# Nanobody mutations against a Roadblock/LAMTOR2 domain

The target is a Roadblock/LAMTOR2 domain-containing protein from Acidobacteriota, or possibly one domain of it. Its site combines an aspartate-rich loop with nearby strands, helices and the end of the chain.

Target sequence: MFQQILDQLIERVPEALAATFNDRDGDPICSRTIQVSNEGLQLLGAYQHVVKRHLQQAVEEFDRGEVKQVAFATDQHWILMMGAKEQCTLVLVMQREGLLGRARFYMEQAIGALNDEL

Starting nanobody: EVQLVESGGGLVKPGGSLRLSCAASGFTVSGYGMAWFRQAPGKEREFVSAIYRDGSALYARSVKGRFTISRDNAKNSLYLQMNSLRAEDTAVYYCAARDYRTGSGFFPESAYWGQGTLVTVSS

Nothing here is measured in a lab: both the structures and the effects of mutations are computed. Numbering runs sequentially along each chain and follows no antibody scheme.

At the start, the binder's CDR2 and CDR3 loops meet the target loop from Asp23 to Pro28, while its framework reaches target Ile29, Arg32 and Glu117. Each mutant is compared with the baseline, the best design so far.

## Mutant 1: R101L/S110K

Problem: What happens when CDR3 trades Arg101 for leucine and Ser110 for lysine?

Solution: Computed binding goes up, and this mutant becomes the baseline. Neither residue at position 101 holds a steady target contact. Ser110 hydrogen-bonds to target Gln42, whereas the longer lysine rests against it. These contacts do not explain the gain.

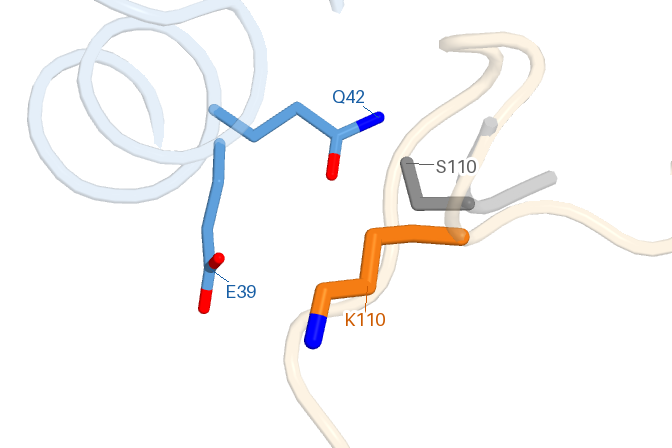
S110K beside target Glu39 and Gln42, with the old side chain gray, the new one orange and target residues blue. Here and below, any dashes link polar atoms that lie close in one sampled model; a bond that most other predictions lack is treated as absent in the text.

## Mutant 2: D54R/K110R

Problem: How does the binder fare with arginine at both 54 and 110?

Solution: Predicted binding is about the same, so the baseline stays. Binder position 54 loses its salt bridge to target Arg24, and position 110 leaves target Gln42. Both contacts seem dispensable here, although new packing between binder Leu58 and target Cys88 may compensate.

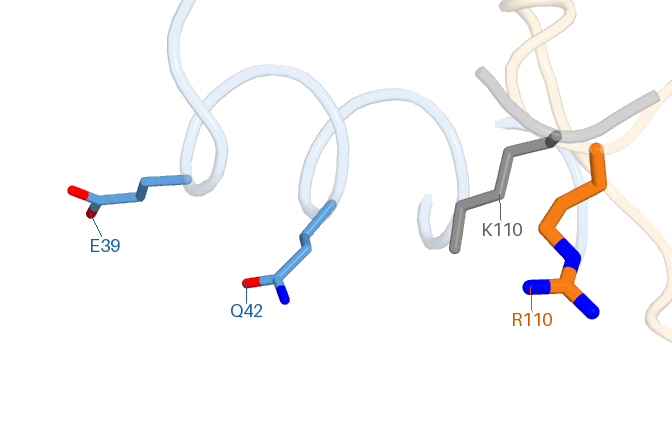
K110R with target Glu39 and Gln42.

## Mutant 3: R98Y/Y100H

Problem: What follows from tyrosine at 98 and histidine at 100 in CDR3?

Solution: The pair is predicted to impair binding severely. Arg98's salt bridge to target Asp27 gives way to tyrosine packing against target Leu43. His100 lacks Tyr100's hydrogen bond to target Asp25, and the binder shifts. Losing this hold on the acidic loop is the likely cost.

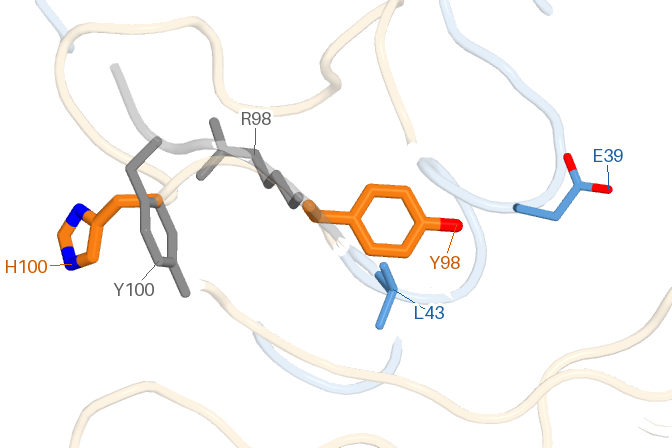
R98Y/Y100H near target Glu39 and Leu43, with the old binder laid onto the new pose.

## Mutant 4: Y100S/F107T

Problem: What if two CDR3 aromatics become small, polar serine and threonine?

Solution: The predicted effect is positive, and both mutations join the baseline. Ser100 stays against target Asp25, but its hydrogen bond goes to target Asp27. Phe107 lies against target Leu41 and Gln42, whereas Thr107 only grazes Leu43 and Tyr47. The binder shifts, bringing its Phe106 onto target Tyr47. Smaller side chains may let CDR3 settle better, though neither mutation is isolated.

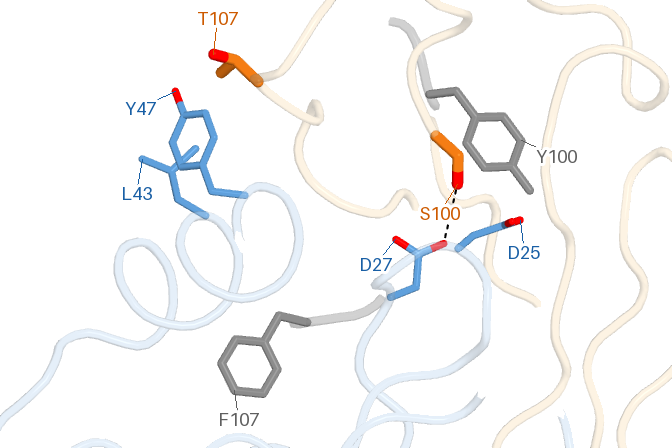
Y100S/F107T with target Asp25, Asp27, Leu43 and Tyr47, the old binder overlaid on the new pose.

## Mutant 5: S56K/F106L

Problem: What comes of lysine at 56 in CDR2 and leucine at 106 in CDR3?

Solution: Together they are predicted to boost binding, giving a new baseline. Lys56 merely brushes target Arg24, to which serine hydrogen-bonds. Leu106 keeps phenylalanine's contact with target Tyr47 but not Val50, and binder Leu101 now reaches target His49. A better fit along this helix may outweigh the losses.

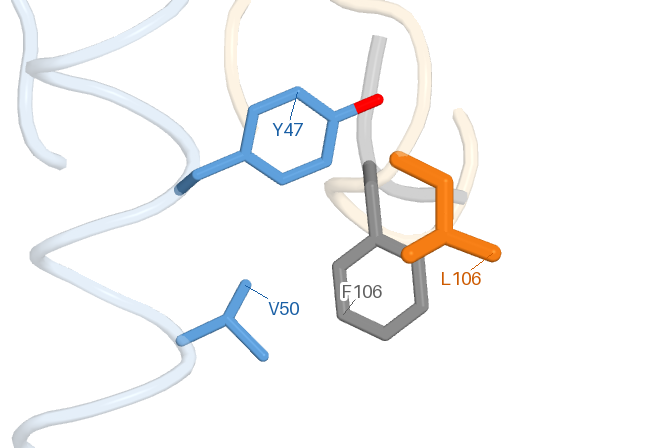
F106L with target Tyr47 and Val50.

## Mutant 6: L101R/L106F

Problem: What does restoring the binder's Arg101 and Phe106 do?

Solution: Computed binding goes down, so both leucines stay. Phe106 still meets target Tyr47, but Arg101 lacks leucine's contact with target His49. Binder Tyr52, Arg98 and Ser100 also lose hydrogen bonds to the acidic loop, suggesting that the fit at the helix affects the fit at the loop.

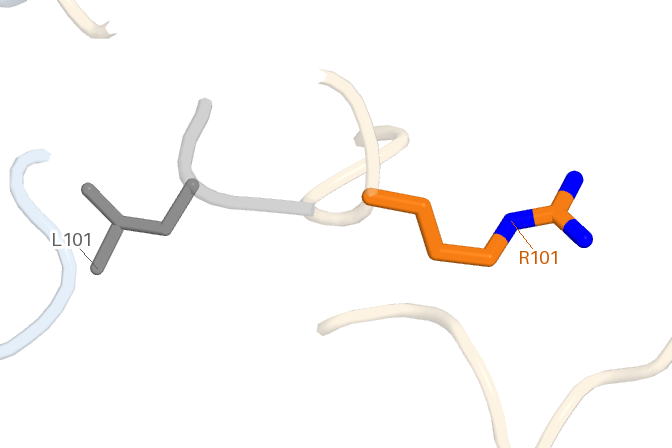
L101R, with the old binder laid onto the new pose.

## Mutant 7: Y52N/R98K

Problem: How do asparagine at 52 and lysine at 98 compare with tyrosine and arginine?

Solution: The predicted effect is strongly negative. Binder Tyr52 spans target Asp23, Arg24 and Asp25 and hydrogen-bonds to the Arg24 backbone, while the smaller asparagine reaches only Asp25. Lys98 keeps the salt bridge that Arg98 now makes with target Asp23, but loses its hydrogen bond to the target Pro28 backbone. The binder shifts, so keeping the charge seems insufficient to hold it in place.

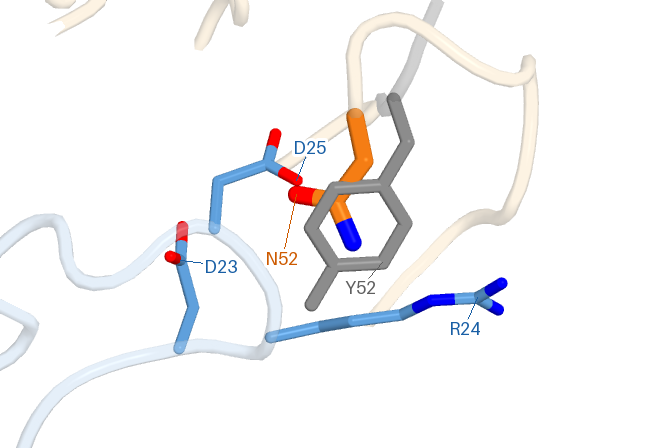
Y52N with target Asp23, Arg24 and Asp25.

## Mutant 8: R98N/L106V

Problem: What if binder Arg98 and Leu106 shorten to asparagine and valine?

Solution: Computed binding goes down sharply. Neutral Asn98 still touches target Asp27 but bonds to neither Asp23 nor Pro28. Val106 exchanges packing against target Tyr47 for a backbone hydrogen bond, and binder Leu101 leaves target His49. Both the missing charge and the reduced packing may contribute.

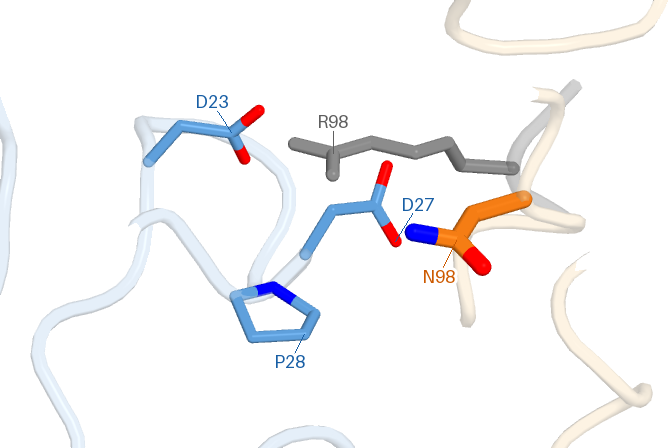
R98N with target Asp23, Asp27 and Pro28.

## Mutant 9: R98F/K110F

Problem: What happens when phenylalanines replace two positive CDR3 residues?

Solution: This is predicted to diminish binding greatly. The binder sits differently, with Phe98 against target Leu43 instead of the acidic loop. Phe110 meets target Glu39, whereas Lys110 has no steady partner. A nonpolar ring cannot supply arginine's salt bridge or hydrogen bond, which may explain the move.

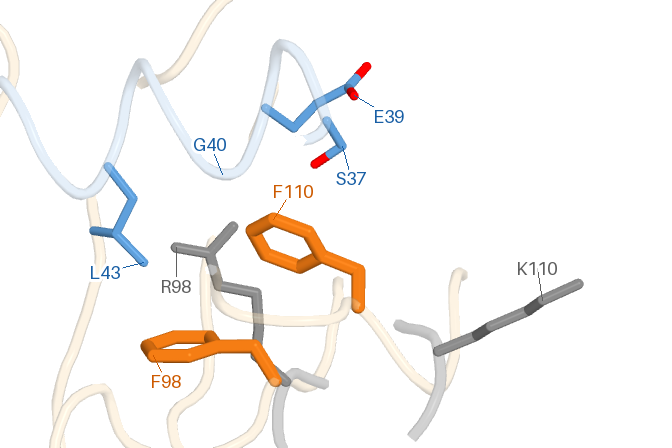
R98F/K110F with target Ser37, Glu39, Gly40 and Leu43, the old binder overlaid on the new pose.

## Mutant 10: K56G/L58H

Problem: How does CDR2 respond to glycine at 56 and histidine at 58?

Solution: The pair is predicted to impair binding badly. Position 56 only skims target Arg24 either way. Leu58 nestles among target Ile29, Glu86, Cys88 and Leu118, while histidine engages only Glu86, adding hydrogen bonds. These probably cannot replace the nonpolar packing. Binder Tyr52 and Ser100 also lose hydrogen bonds to the acidic loop.

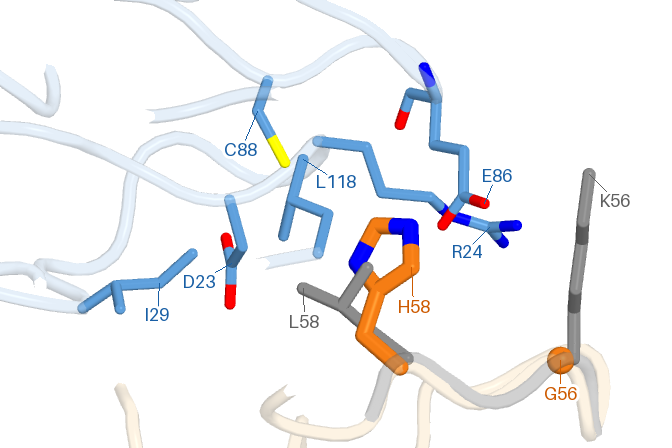
K56G/L58H with target Arg24, Ile29, Glu86, Cys88 and Leu118.

## Mutant 11: R98K/L106W

Problem: What results from lysine at 98 with tryptophan at 106?

Solution: Computed binding goes far down. The mutant cannot be placed reliably, so its contacts are unknown. Lysine lacks the branched, hydrogen-bonding tip of Arg98, and tryptophan is much bulkier than the leucine against target Tyr47. Either could matter.

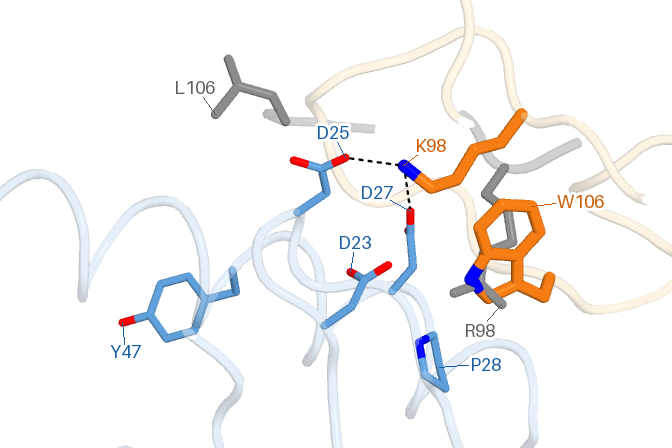
R98K/L106W with target Asp23, Asp25, Asp27, Pro28 and Tyr47.

## Mutant 12: L58G/Y59E

Problem: What if CDR2 neighbours Leu58 and Tyr59 become glycine and glutamate?

Solution: The predicted effect is heavily negative, with no trustworthy pose. Glycine removes the side chain that fills the patch around target Ile29. Tyr59 lightly touches target Glu117 and Leu118, so glutamate might also face charge repulsion.

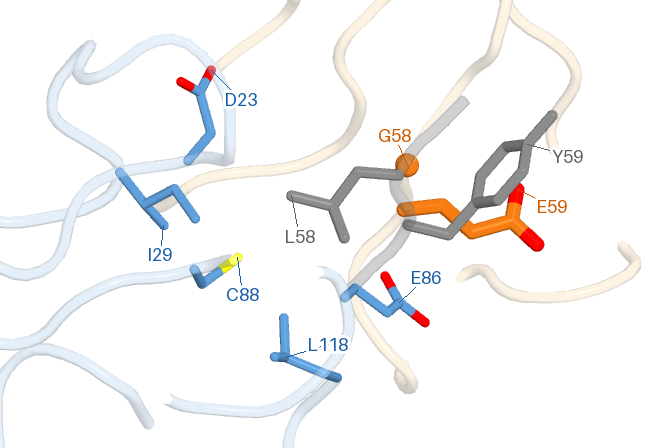
L58G/Y59E with target Ile29, Glu86, Cys88 and Leu118.

## Mutant 13: D54S/T107Y

Problem: How does the binder fare with serine at 54 and tyrosine at 107?

Solution: The change is predicted to diminish binding. Asp54's salt bridge to target Arg24 becomes a hydrogen bond, though mutant 2 loses that bridge without net cost. Position 107 has no steady contact before or after. The effect may be indirect, since binder Tyr52 loses its hydrogen bond to target Arg24 and binder Leu101 leaves target His49.

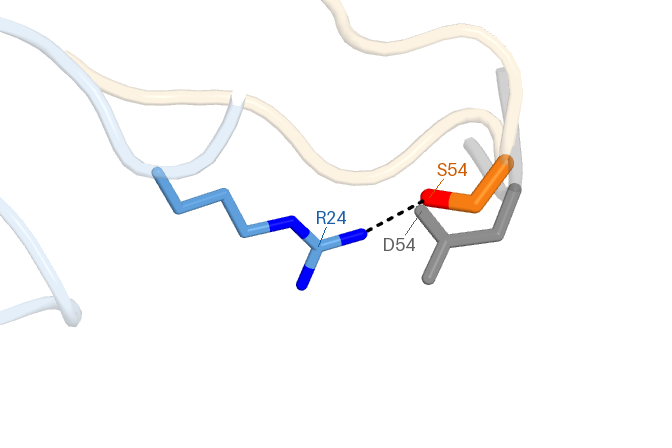
D54S with target Arg24.

## Mutant 14: Y52R/R98M

Problem: What follows from arginine at 52 and methionine at 98?

Solution: Computed binding goes down steeply, and the binder's placement is uncertain. Methionine is long but lacks the charge that pairs Arg98 with target Asp23. An arginine in place of the Tyr52 ring apparently does not compensate.

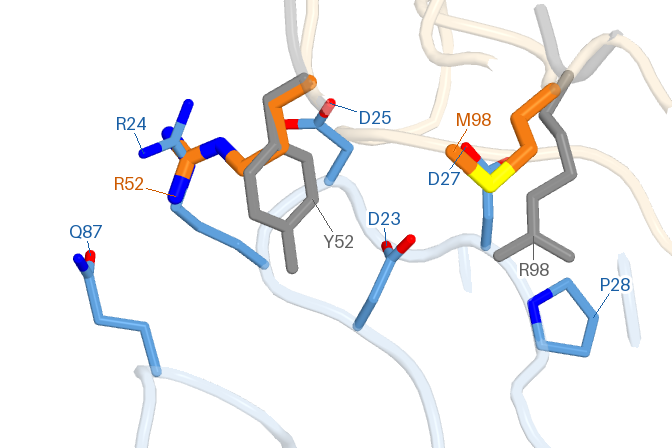
Y52R/R98M laid onto the earlier design's pose, with target Asp23, Arg24, Asp25, Asp27 and Pro28.

## Mutant 15: L58V/G105F

Problem: What do valine at 58 and phenylalanine at 105 do?

Solution: They are predicted to impair binding greatly, leaving no dependable pose. Valine may be too short to span target Ile29, Cys88 and Leu118 as leucine does. Replacing Gly105, which grazes target Tyr47, could also crowd or stiffen CDR3.

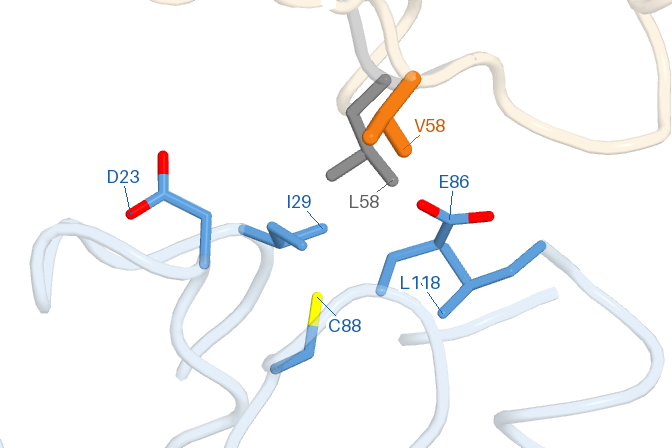
L58V with target Ile29, Glu86, Cys88 and Leu118.

## Mutant 16: R98V/L106W

Problem: What happens with valine at 98 and tryptophan at 106?

Solution: The predicted effect is strongly negative. Trp106 keeps leucine's contact with target Tyr47. Val98 touches target Asp27 but lacks arginine's bonds to Asp23 and Pro28. The binder shifts, and its Leu58 leaves target Ile29 and Cys88, suggesting that a disturbance in CDR3 spreads to CDR2.

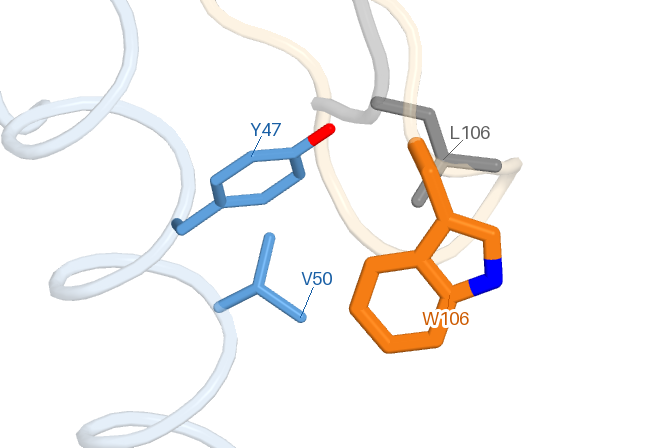
L106W with target Tyr47 and Val50.

## What this target wants

The best design is mutant 5, which carries S56K/Y100S/R101L/F106L/F107T/S110K relative to the start. Its predicted binding is far better, and its interface is modelled with confidence.

Final sequence: EVQLVESGGGLVKPGGSLRLSCAASGFTVSGYGMAWFRQAPGKEREFVSAIYRDGKALYARSVKGRFTISRDNAKNSLYLQMNSLRAEDTAVYYCAARDSLTGSGLTPEKAYWGQGTLVTVSS

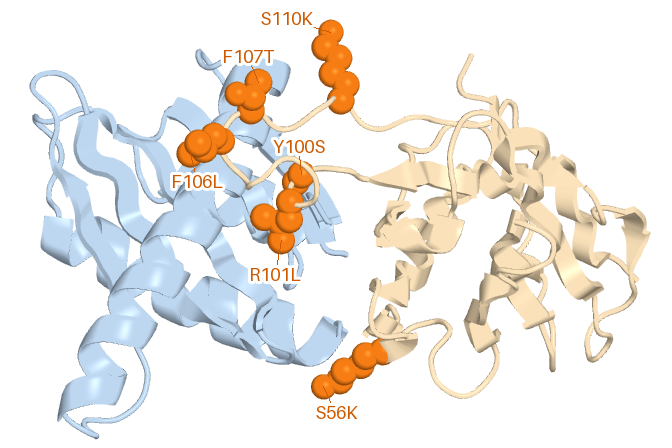
The final complex, with the target pale blue, the binder pale orange and side chains that differ from the start as orange spheres.

The predictions favor a binder that meets the acidic loop with Arg98, for charge and hydrogen bonding, and with the broad ring of Tyr52. They also favor Leu58 in the largely nonpolar patch of target Ile29, Cys88 and Leu118. Every mutant altering one of these three binder positions fares far worse, although each carries a second mutation, so individual roles are inferred. Framework Glu44, Phe47 and Arg61 add contacts with target Arg32, Ile29 and Glu117, respectively.

In CDR3, the predictions favor small polar residues at 100 and 107, with leucines at 101 and 106 against target His49 and Tyr47. They argue against aromatic bulk at 105 to 107, a shorter or polar residue at 58, loss of the ring at 52, and every replacement tried for Arg98, even lysine.